# Reading an antibody interface with a Polynucleobacter cupin

The starting design was an antibody Fv that met its target, a cupin from Polynucleobacter, through the heavy chain. CDR-H1 lay against target V19 and E20 and reached K3 and K82. CDR-H2 covered the helix bearing target D4, L7 and S11, along with the loop at D17 and P18. CDR-H3 stretched across target V19, Q23, L29, F36 and R87. All structures and binding outcomes described here came from computational prediction, not from measurement.

Target sequence: MNKDRFLQELSRLGYPDPVEVTQPPGGHLDSHTHPFAVRALVVDGYIEIESQDGLRKYEAGDMFELAYEQSHSEAYGPTGVKYLASRKK

Starting design: VH: EVQLVQSGAEVKKPGSSVKVSCKASGGTFEVFIISWVRQAPGQGLEWMGGYRQIRRTANYAQKFQGRVTITADESTSTAYMELSSLRSEDTAVYYCARMDRFQTYDPGDTEIKKFYWGQGTLVTVSS VL: DIQMTQSPSSLSASVGDRVTITCRASQSIDDDLNWYQQKPGKAPKLLIYDATTLQSGVPSRFSGSGSGTDFTLTISSLQPEDFATYYCQQDDEKYSTFGQGTKLEIK

Modelled complex:
């Protein structure tokens, strides 16, 4: 998915403009939740997300989403990850 | 780590236009805002307008609507401000300013902003 | 456009003084308020963003407070390098307005 299409989908679904997120090489966040839904587009590196849907890897050009209060953990690739993230309450 | 370098000083005649450039170096962030702010001699800061890179849209102060155009060229990391129908009261130092917005990953959802300013460009409007 | 009114327009103070500068918005701007310091011939320097957040590298003697319409910049113990002009800025990332400035002079 390219950036323009991602931004178009955010607008269609009522998501606000995204922010840029950068995570460190080989980093990790333990299982947690958010009081918002997330839609994100990976632009560099990769992120692995573990949830009740299993472990999934998202690379540059991949989009991922997290439902409101969805439990998940995160791990980042050897070069880290950069992605555009939008939050909807 | 982001540096903003503006084009050089200009001397202009009334009725003409000026286009000031602002080149960013460093940083690879796609979510930023460029603002153009001017300061006449001995006067305060005046916001002219801004450009939101993620949506590629500009917004202008009402005073400058119709005379100012703010654009950006992503391929050269350069923003531009063009002011038309120049008058002597447009004599000022013109600044570009950039705000980059990030989000921390801690559960606090902390938003971090970083602000950068160009060196300023003197535009003198005289007969 | 939102109007931003600073008080006072100028102020004389001595090294070591506690200084307060206020800024009032014509309507609620939540915490969308920045404070800048500017010295002659230089670009403005951000001190505080989002009303209370101190910018990295800014001395802790600077603090901001307020929300809604009334905001205050405080310098707890004035230093020689703090003599400058100070501006508040409303900034909601689409539109922005600066206050008229407060010149802080040595007494």
């Amino acid at each position: 998915m390219n950036k323009d299409r991602f931004l178009q989908e955010l607008s269609r679904l009522g998501y606000p403009d995204p922010v840029e997120v950068t995570q460190p090489p080989g980093g990790h966040l333990d299982s947690h939740t958010h009081p918002f839904a997330v839609r994100a587009l990976v632009v560099d590196g990769y992120i692995e997300i573990e949830s009740q849907d299993g472990l999934r890897k998202y690379e540059a050009g991949d989009m991922f989403e997290l439902a409101y209060e969805q439990s998940h953990s995160e791990a980042y690739g050897p070069t880290g990850v950069k992605y555009l993230a939008s939050r909807k309450k | 780590e982001v540096q903003l370098v503006q084009s050089g000083a200009e001397v202009k005649k009334p009725g003409s236009s000026v286009k000031v450039s602002c080149k960013a170096s460093g940083g690879t962030f796609e979510v930023f805002i460029i603002s153009w702010v001017r300061q006449a001699p001995g006067q305060g800061l005046e916001w002219m307008g801004g450009y939101r890179q993620i949506r590629r849209t500009a917004n202008y102060a009402q005073k400058f609507q119709g005379r100012v155009t703010i654009t950006a060229d992503e391929s050269t990391s350069t923003a531009y401000m063009e002011l038309s129908s120049l008058r002597s009261e447009d004599t000022a130092v013109y600044y570009c300013a950039r705000m980059d917005r990030f989000q921390t990953y801690d559960p606090g959802d902390t938003e971090i902003k970083k602000f950068y300013w160009g060196q300023g460009t003197l535009v003198t409007v005289s007969s | 456009d939102i109007q931003m009114t600073q008080s006072p327009s100028s102020l004389s103070a001595s090294v070591g003084d506690r200084v307060t500068i206020t800024c009032r918005a014509s309507q609620s701007i939540d915490d969308d308020l920045n404070w800048y310091q500017q010295k002659p011939g230089k670009a403005p320097k951000l001190l505080i963003y989002d009303a209370t957040t101190l910018q990295s590298g800014v001395p802790s003697r600077f603090s901001g407070s307020g929300s809604g319409t009334d905001f205050t910049l405080t310098i707890s113990s004035l230093q020689p390098e703090d003599f400058a002009t100070y501006y508040c800025q409303q900034d909601d990332e689409k539109y922005s307005t600066f206050g008229q400035g407060t010149k802080l002079e040595i007494k």

Residues are numbered sequentially along each chain, without an antibody numbering scheme. Each trial was compared with the current lead, initially the starting design.

## 1. Heavy R55K

Heavy R55, in CDR-H2, formed a salt bridge with target D17 and hydrogen bonds to S11 and the L7 backbone. With lysine there, predicted binding was weaker, and the substitution was dropped.

K55 kept the salt bridge but lost its links to the helix. Positive charge alone was apparently insufficient, and contact with the helix may have mattered more.

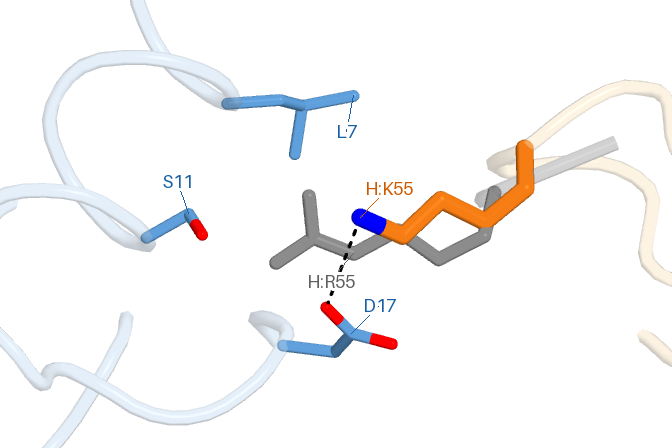
Heavy R55K near target L7, S11 and D17, with the old side chain in gray, the new one in orange and target residues in blue. Here and below, any dashes link polar atoms that lie close in one sampled model; the text counts only contacts that most of the models share.

## 2. Heavy R56K/Y105F

Heavy R56, in CDR-H2, paired with target D4 while sitting near the like-charged K3. Heavy Y105, in CDR-H3, rested against target Q23 and L29. The double substitution ranked about the same and was not kept.

K56 had no steady partner, and F105 lay against target P24. Losing a salt bridge may have been offset by relief of repulsion, though the two substitutions could not be judged separately.

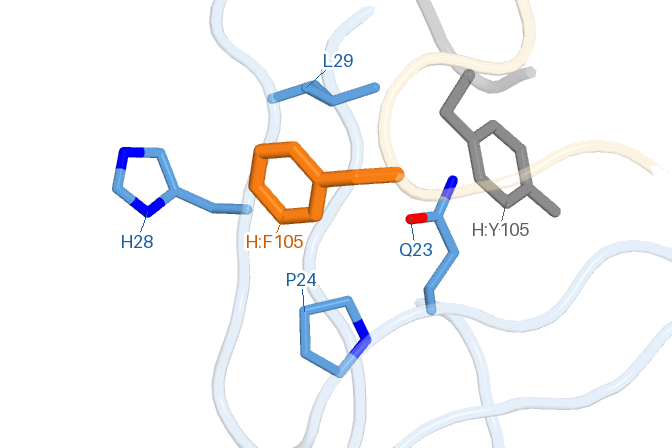
Heavy Y105F with target Q23, P24, H28 and L29, the old binder superimposed on the new pose.

## 3. Heavy D109E

Heavy D109, in CDR-H3, lay against target F36 and formed a salt bridge with R87. Lengthening it to glutamate was computed to be favorable, and this design became the current lead.

E109 reached target L29 and hydrogen-bonded to H32 and H34, while its backbone bonded to R87. The extra reach probably outweighed both the lost salt bridge and the new proximity to negatively charged target E74.

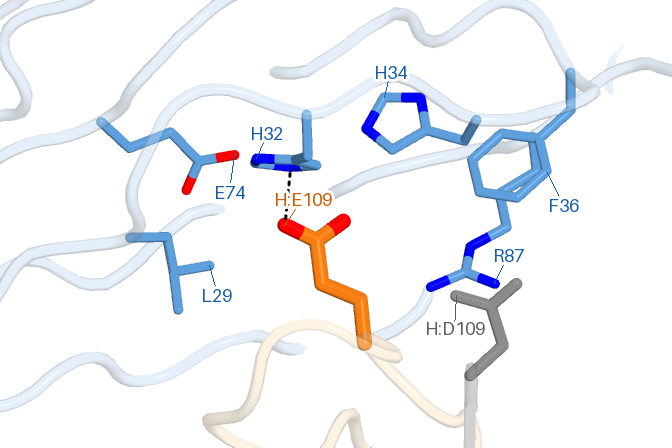
Heavy D109E among target L29, H32, H34, F36, E74 and R87.

## 4. Heavy Q103I/E109L

Both positions lay in CDR-H3. Heavy Q103 touched target V21, hydrogen-bonded to R87 and paired backbone to backbone with E20, while heavy E109 held the target histidines. The modelled interface improved, and both substitutions were carried forward.

I103 covered target V19 and V21, and its backbone pairing extended to T22. L109 nestled against target H34, F36 and R87. Hydrophobic side chains plausibly suited this largely nonpolar patch, but this trial could not divide the credit between them.

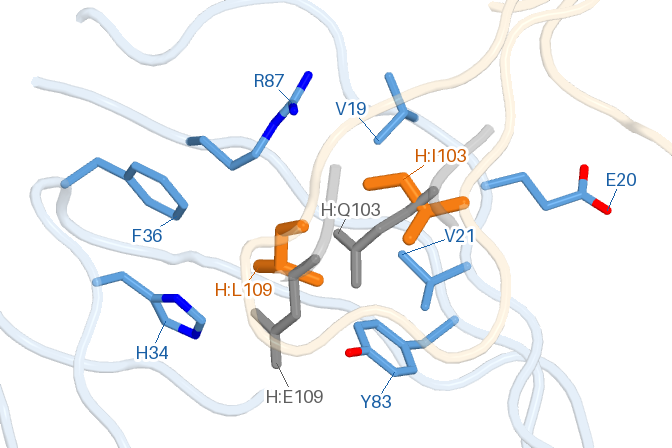
Heavy Q103I/E109L with target V19, E20, V21, H34, F36, Y83 and R87.

## 5. Heavy R55M

In the current lead, heavy R55 touched target L7, retained its hydrogen bonds to the helix and formed a salt bridge with D17. Methionine gave stronger predicted binding and was adopted.

M55 lay against target L7 and D17 without any of those polar bonds. Arginine and methionine both engaged L7, whereas lysine had not, which suggests that covering this leucine mattered more than charge. Methionine could also do so without the cost of stripping water from a charged group.

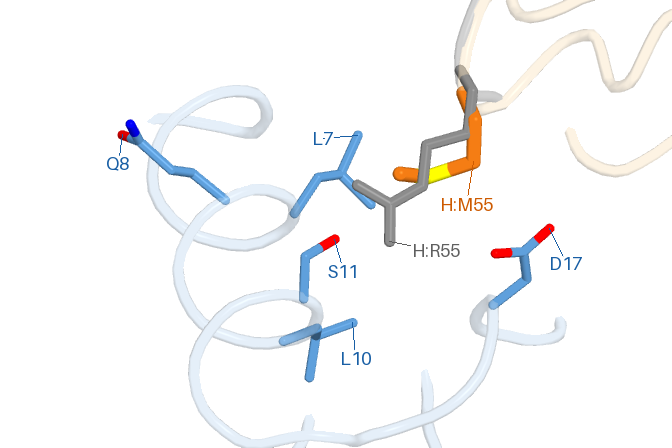
Heavy R55M beside target L7, Q8, L10, S11 and D17.

## 6. Heavy T104L

Heavy T104, in CDR-H3, only grazed target T22 and Q23. Leucine ranked better and joined the current lead.

L104 made firmer contact with target T22. Its neighbors adjusted too, with heavy I103 meeting target R87 and heavy Y105 settling against T22 and Q23. Some hydrogen bonds disappeared, so closer packing along the target strand was the likely source of the gain.

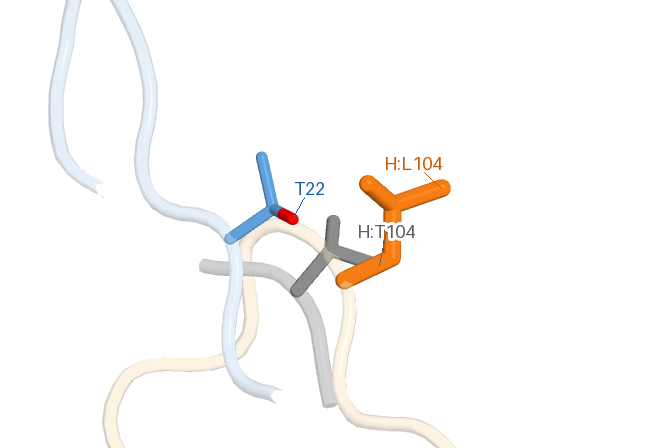
Heavy T104L next to target T22.

## 7. Heavy L109D

Heavy L109 now contacted target V21, H34 and F36, with its backbone bonded to R87. Restoring the original aspartate was computed to be strongly unfavorable, so leucine stayed.

D109 kept the backbone bond and hydrogen-bonded to target H34, but gave up the nonpolar contacts. Aspartate had now trailed both glutamate and leucine, consistent with a site that needed more carbon surface than this short, charged side chain offered.

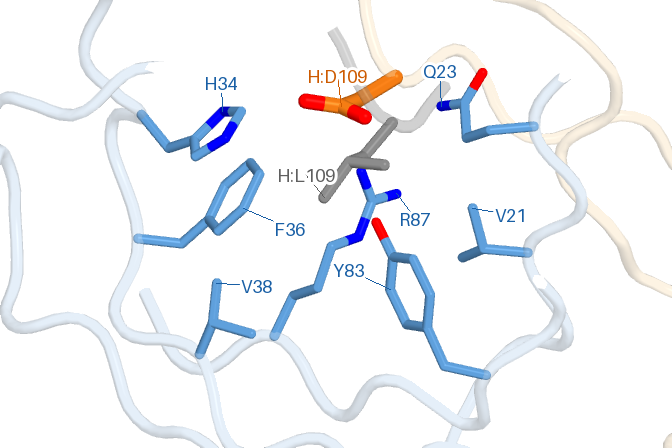
Heavy L109D among target V21, Q23, H34, F36, V38, Y83 and R87.

## 8. Heavy T28V

Heavy T28, in CDR-H1, made only glancing contact with target E20 in the current lead. Valine left predicted binding essentially unchanged and was not retained.

V28 had no consistent target contact. Exchanging a hydroxyl for a methyl group probably meant little at the rim of the interface.

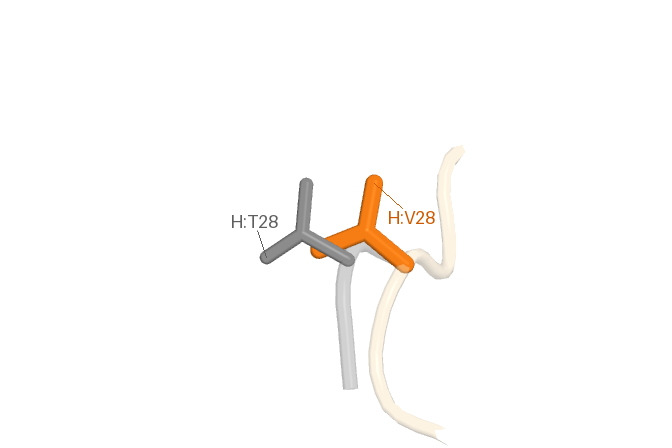
Heavy T28V, with no target residue close enough to be drawn.

## 9. Heavy E111N

Heavy E111, in CDR-H3, formed a salt bridge with target R87. With asparagine, the modelled interface deteriorated sharply, and glutamate was kept.

N111 still hydrogen-bonded to target R87, but heavy I103 lost contact with that arginine and heavy L109 with target V21. A shorter, neutral partner seemed unable to replace the charge pair, which may also have organized the surrounding packing.

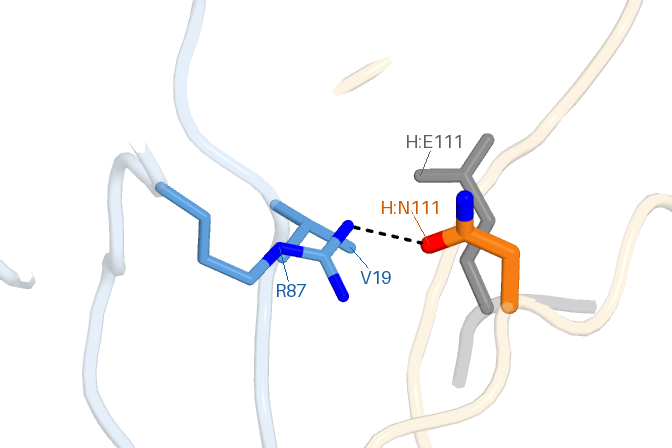
Heavy E111N near target V19 and R87.

## 10. Heavy Y105L

Heavy Y105 lay along target T22, Q23 and P24 and paired with the T22 backbone. The leucine variant ranked far worse and was set aside.

L105 preserved the backbone pairing and the contacts with target Q23 and P24, but no longer packed against T22. A broad aromatic ring probably covered this stretch better, which would fit the tolerance of phenylalanine within the double substitution of trial 2.

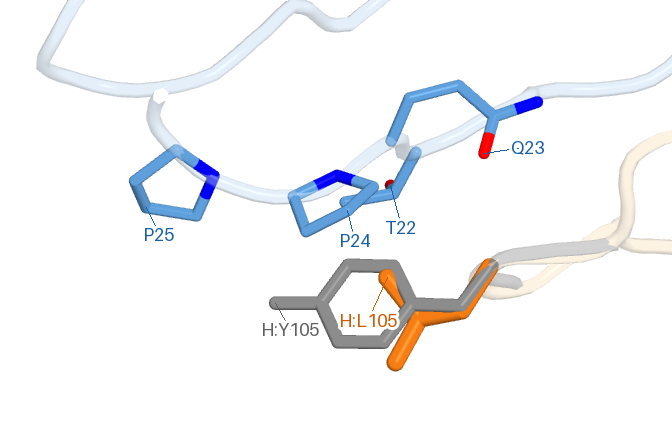
Heavy Y105L along target T22, Q23, P24 and P25.

## 11. Heavy E30Y

Heavy E30, in CDR-H1, formed a salt bridge with target K3 but also sat near the like-charged E20. Tyrosine was expected neither to help nor to hurt, and the current lead stood.

Y30 merely brushed target E20. An attraction and a repulsion had vanished together, and their effects may have cancelled.

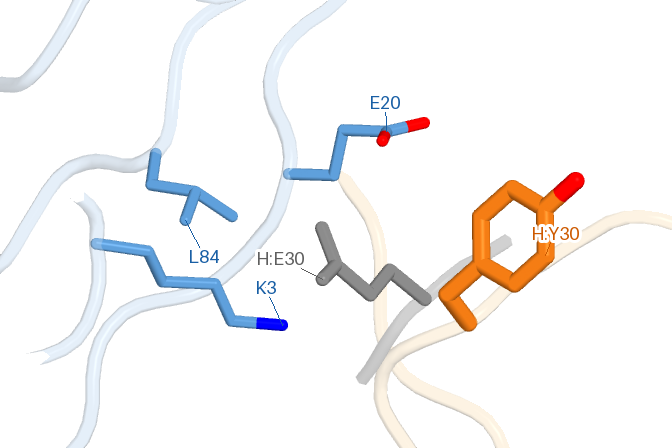
Heavy E30Y with target K3, E20 and L84.

## 12. Heavy T28Y

Heavy T28, still only skimming target E20, was replaced by a much larger residue. The ranking hardly moved, and threonine remained.

Like valine, Y28 found no lasting partner. This position appeared too peripheral for added bulk to matter.

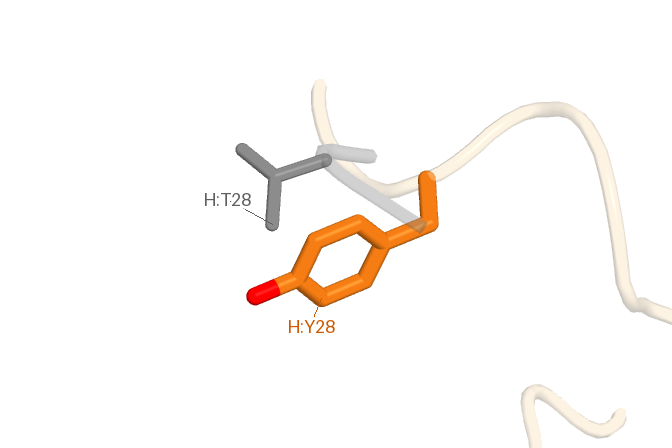
Heavy T28Y, the old binder superimposed on the new pose, with no target residue near enough to show.

## 13. Heavy I103Q

Heavy I103 contacted target V19, V21 and R87, and its backbone paired with E20 and T22. Returning to glutamine made predicted binding much weaker, so isoleucine was retained.

Q103 kept the backbone pairing and the V21 contact, and hydrogen-bonded to target R87. However, both it and heavy V31 no longer packed against target V19. This reversal isolated one substitution from trial 4 and supported the value of a hydrophobic side chain over the target valines.

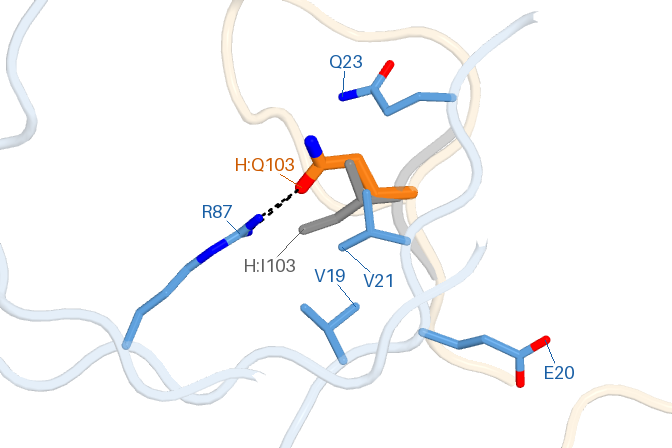
Heavy I103Q with target V19, E20, V21, Q23 and R87.

## 14. Heavy F29H/L104A

Heavy F29, in CDR-H1, had only marginal contact with target E20, while heavy L104 leaned on target T22. Together, the substitutions were expected to hurt, and neither was kept.

H29 remained marginal, A104 scarcely reached target T22, and heavy L109 lost target V21. Reduced packing at heavy position 104 would agree with trial 6, although an effect of F29H could not be excluded.

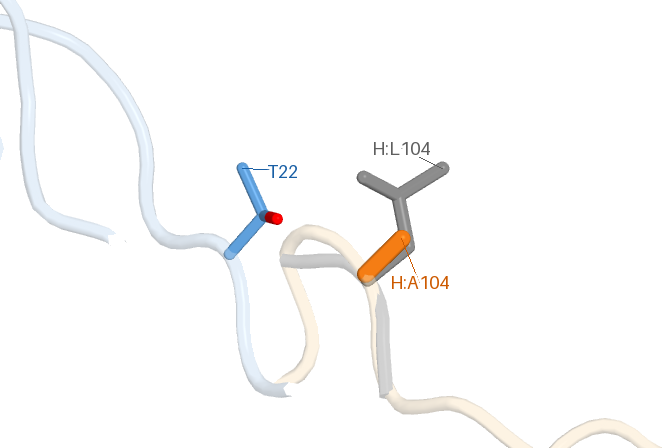
Heavy L104A beside target T22.

## 15. Heavy D106Y

Heavy D106, in CDR-H3, hydrogen-bonded through its backbone to target Q23. Tyrosine was computed to be highly unfavorable and was discarded.

Y106 lost that bond and made little contact with Q23, while heavy I103 parted from target R87. Aspartate may have supported the loop's shape, but the contacts alone did not explain so large an effect.

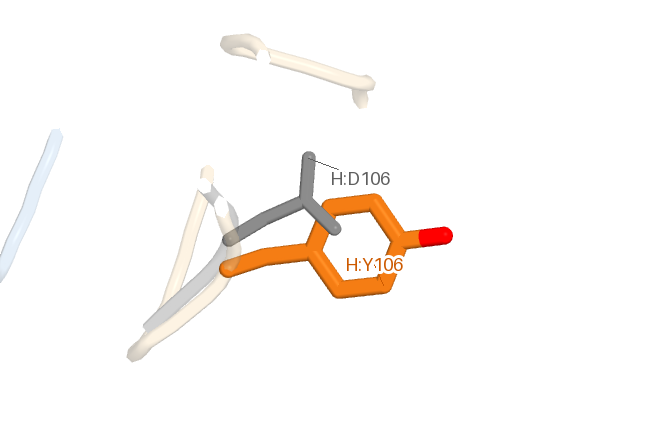
Heavy D106Y, with no target residue within drawing range.

## 16. Heavy R52E

Heavy R52, in CDR-H2, formed a salt bridge with target D17. The charge reversal ranked far worse, leaving the current lead in place.

E52 faced target D17 with a like charge, and the pose shifted. Heavy I54, M55 and R101 lost their contacts with target P18, L7 and V19, respectively. Local repulsion had probably unsettled a much wider area.

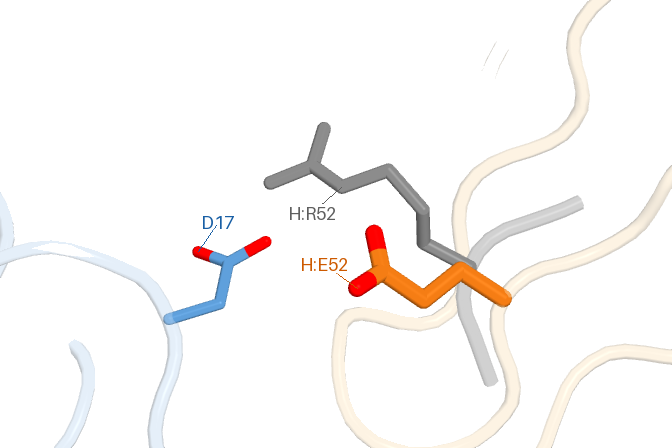
Heavy R52E facing target D17.

## 17. Heavy L104P

Heavy L104 rested on target T22, between heavy I103 and Y105, which both paired with the target backbone. With proline, the modelled interface deteriorated markedly, and leucine stayed.

P104 hardly reached target T22, heavy D106 lost its bond to target Q23, and heavy L109 left target V21. Proline likely removed useful packing while also constraining the loop's backbone.

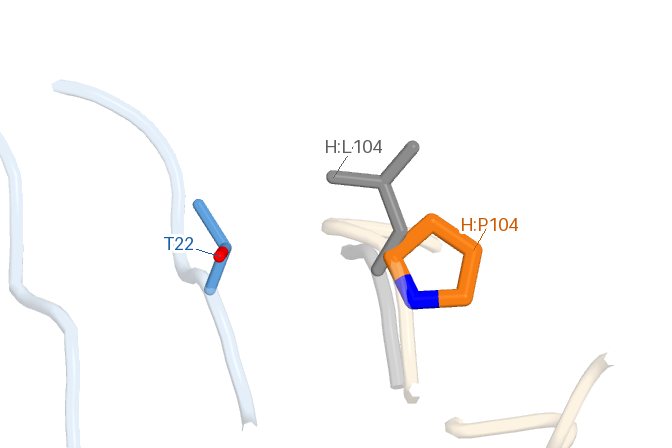
Heavy L104P next to target T22.

## What this target wants from a binder

The best design overall came from trial 6 and carried heavy R55M/Q103I/T104L/D109L. It ranked far better than the start, and its interface was predicted with confidence.

Final design: VH: EVQLVQSGAEVKKPGSSVKVSCKASGGTFEVFIISWVRQAPGQGLEWMGGYRQIMRTANYAQKFQGRVTITADESTSTAYMELSSLRSEDTAVYYCARMDRFILYDPGLTEIKKFYWGQGTLVTVSS VL: DIQMTQSPSSLSASVGDRVTITCRASQSIDDDLNWYQQKPGKAPKLLIYDATTLQSGVPSRFSGSGSGTDFTLTISSLQPEDFATYYCQQDDEKYSTFGQGTKLEIK

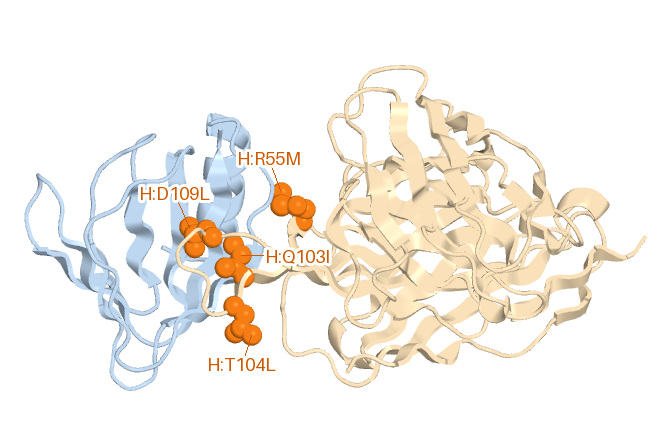
The whole final complex, with the target in pale blue, the binder in pale orange and side chains that differ from the start as orange spheres.

The predictions favored a CDR-H3 that paired with the target backbone at E20 and T22 and covered the nearby surface with hydrophobic side chains. That meant isoleucine at heavy 103 over target V19 and V21, leucine at heavy 104 against T22, an aromatic ring at heavy 105 along T22 to P24, and leucine at heavy 109 against V21, H34 and F36. In CDR-H2, they favored methionine at heavy 55 against target L7.

They also favored keeping heavy R52 opposite target D17, heavy E111 opposite target R87, and aspartate at heavy 106. Heavy 28 and 30 tolerated the substitutions tried, without predicted gain. The choices to avoid were negative charge at heavy 52, lysine at 55, glutamine at 103, proline at 104, leucine at 105, tyrosine at 106, aspartate at 109 and asparagine at 111.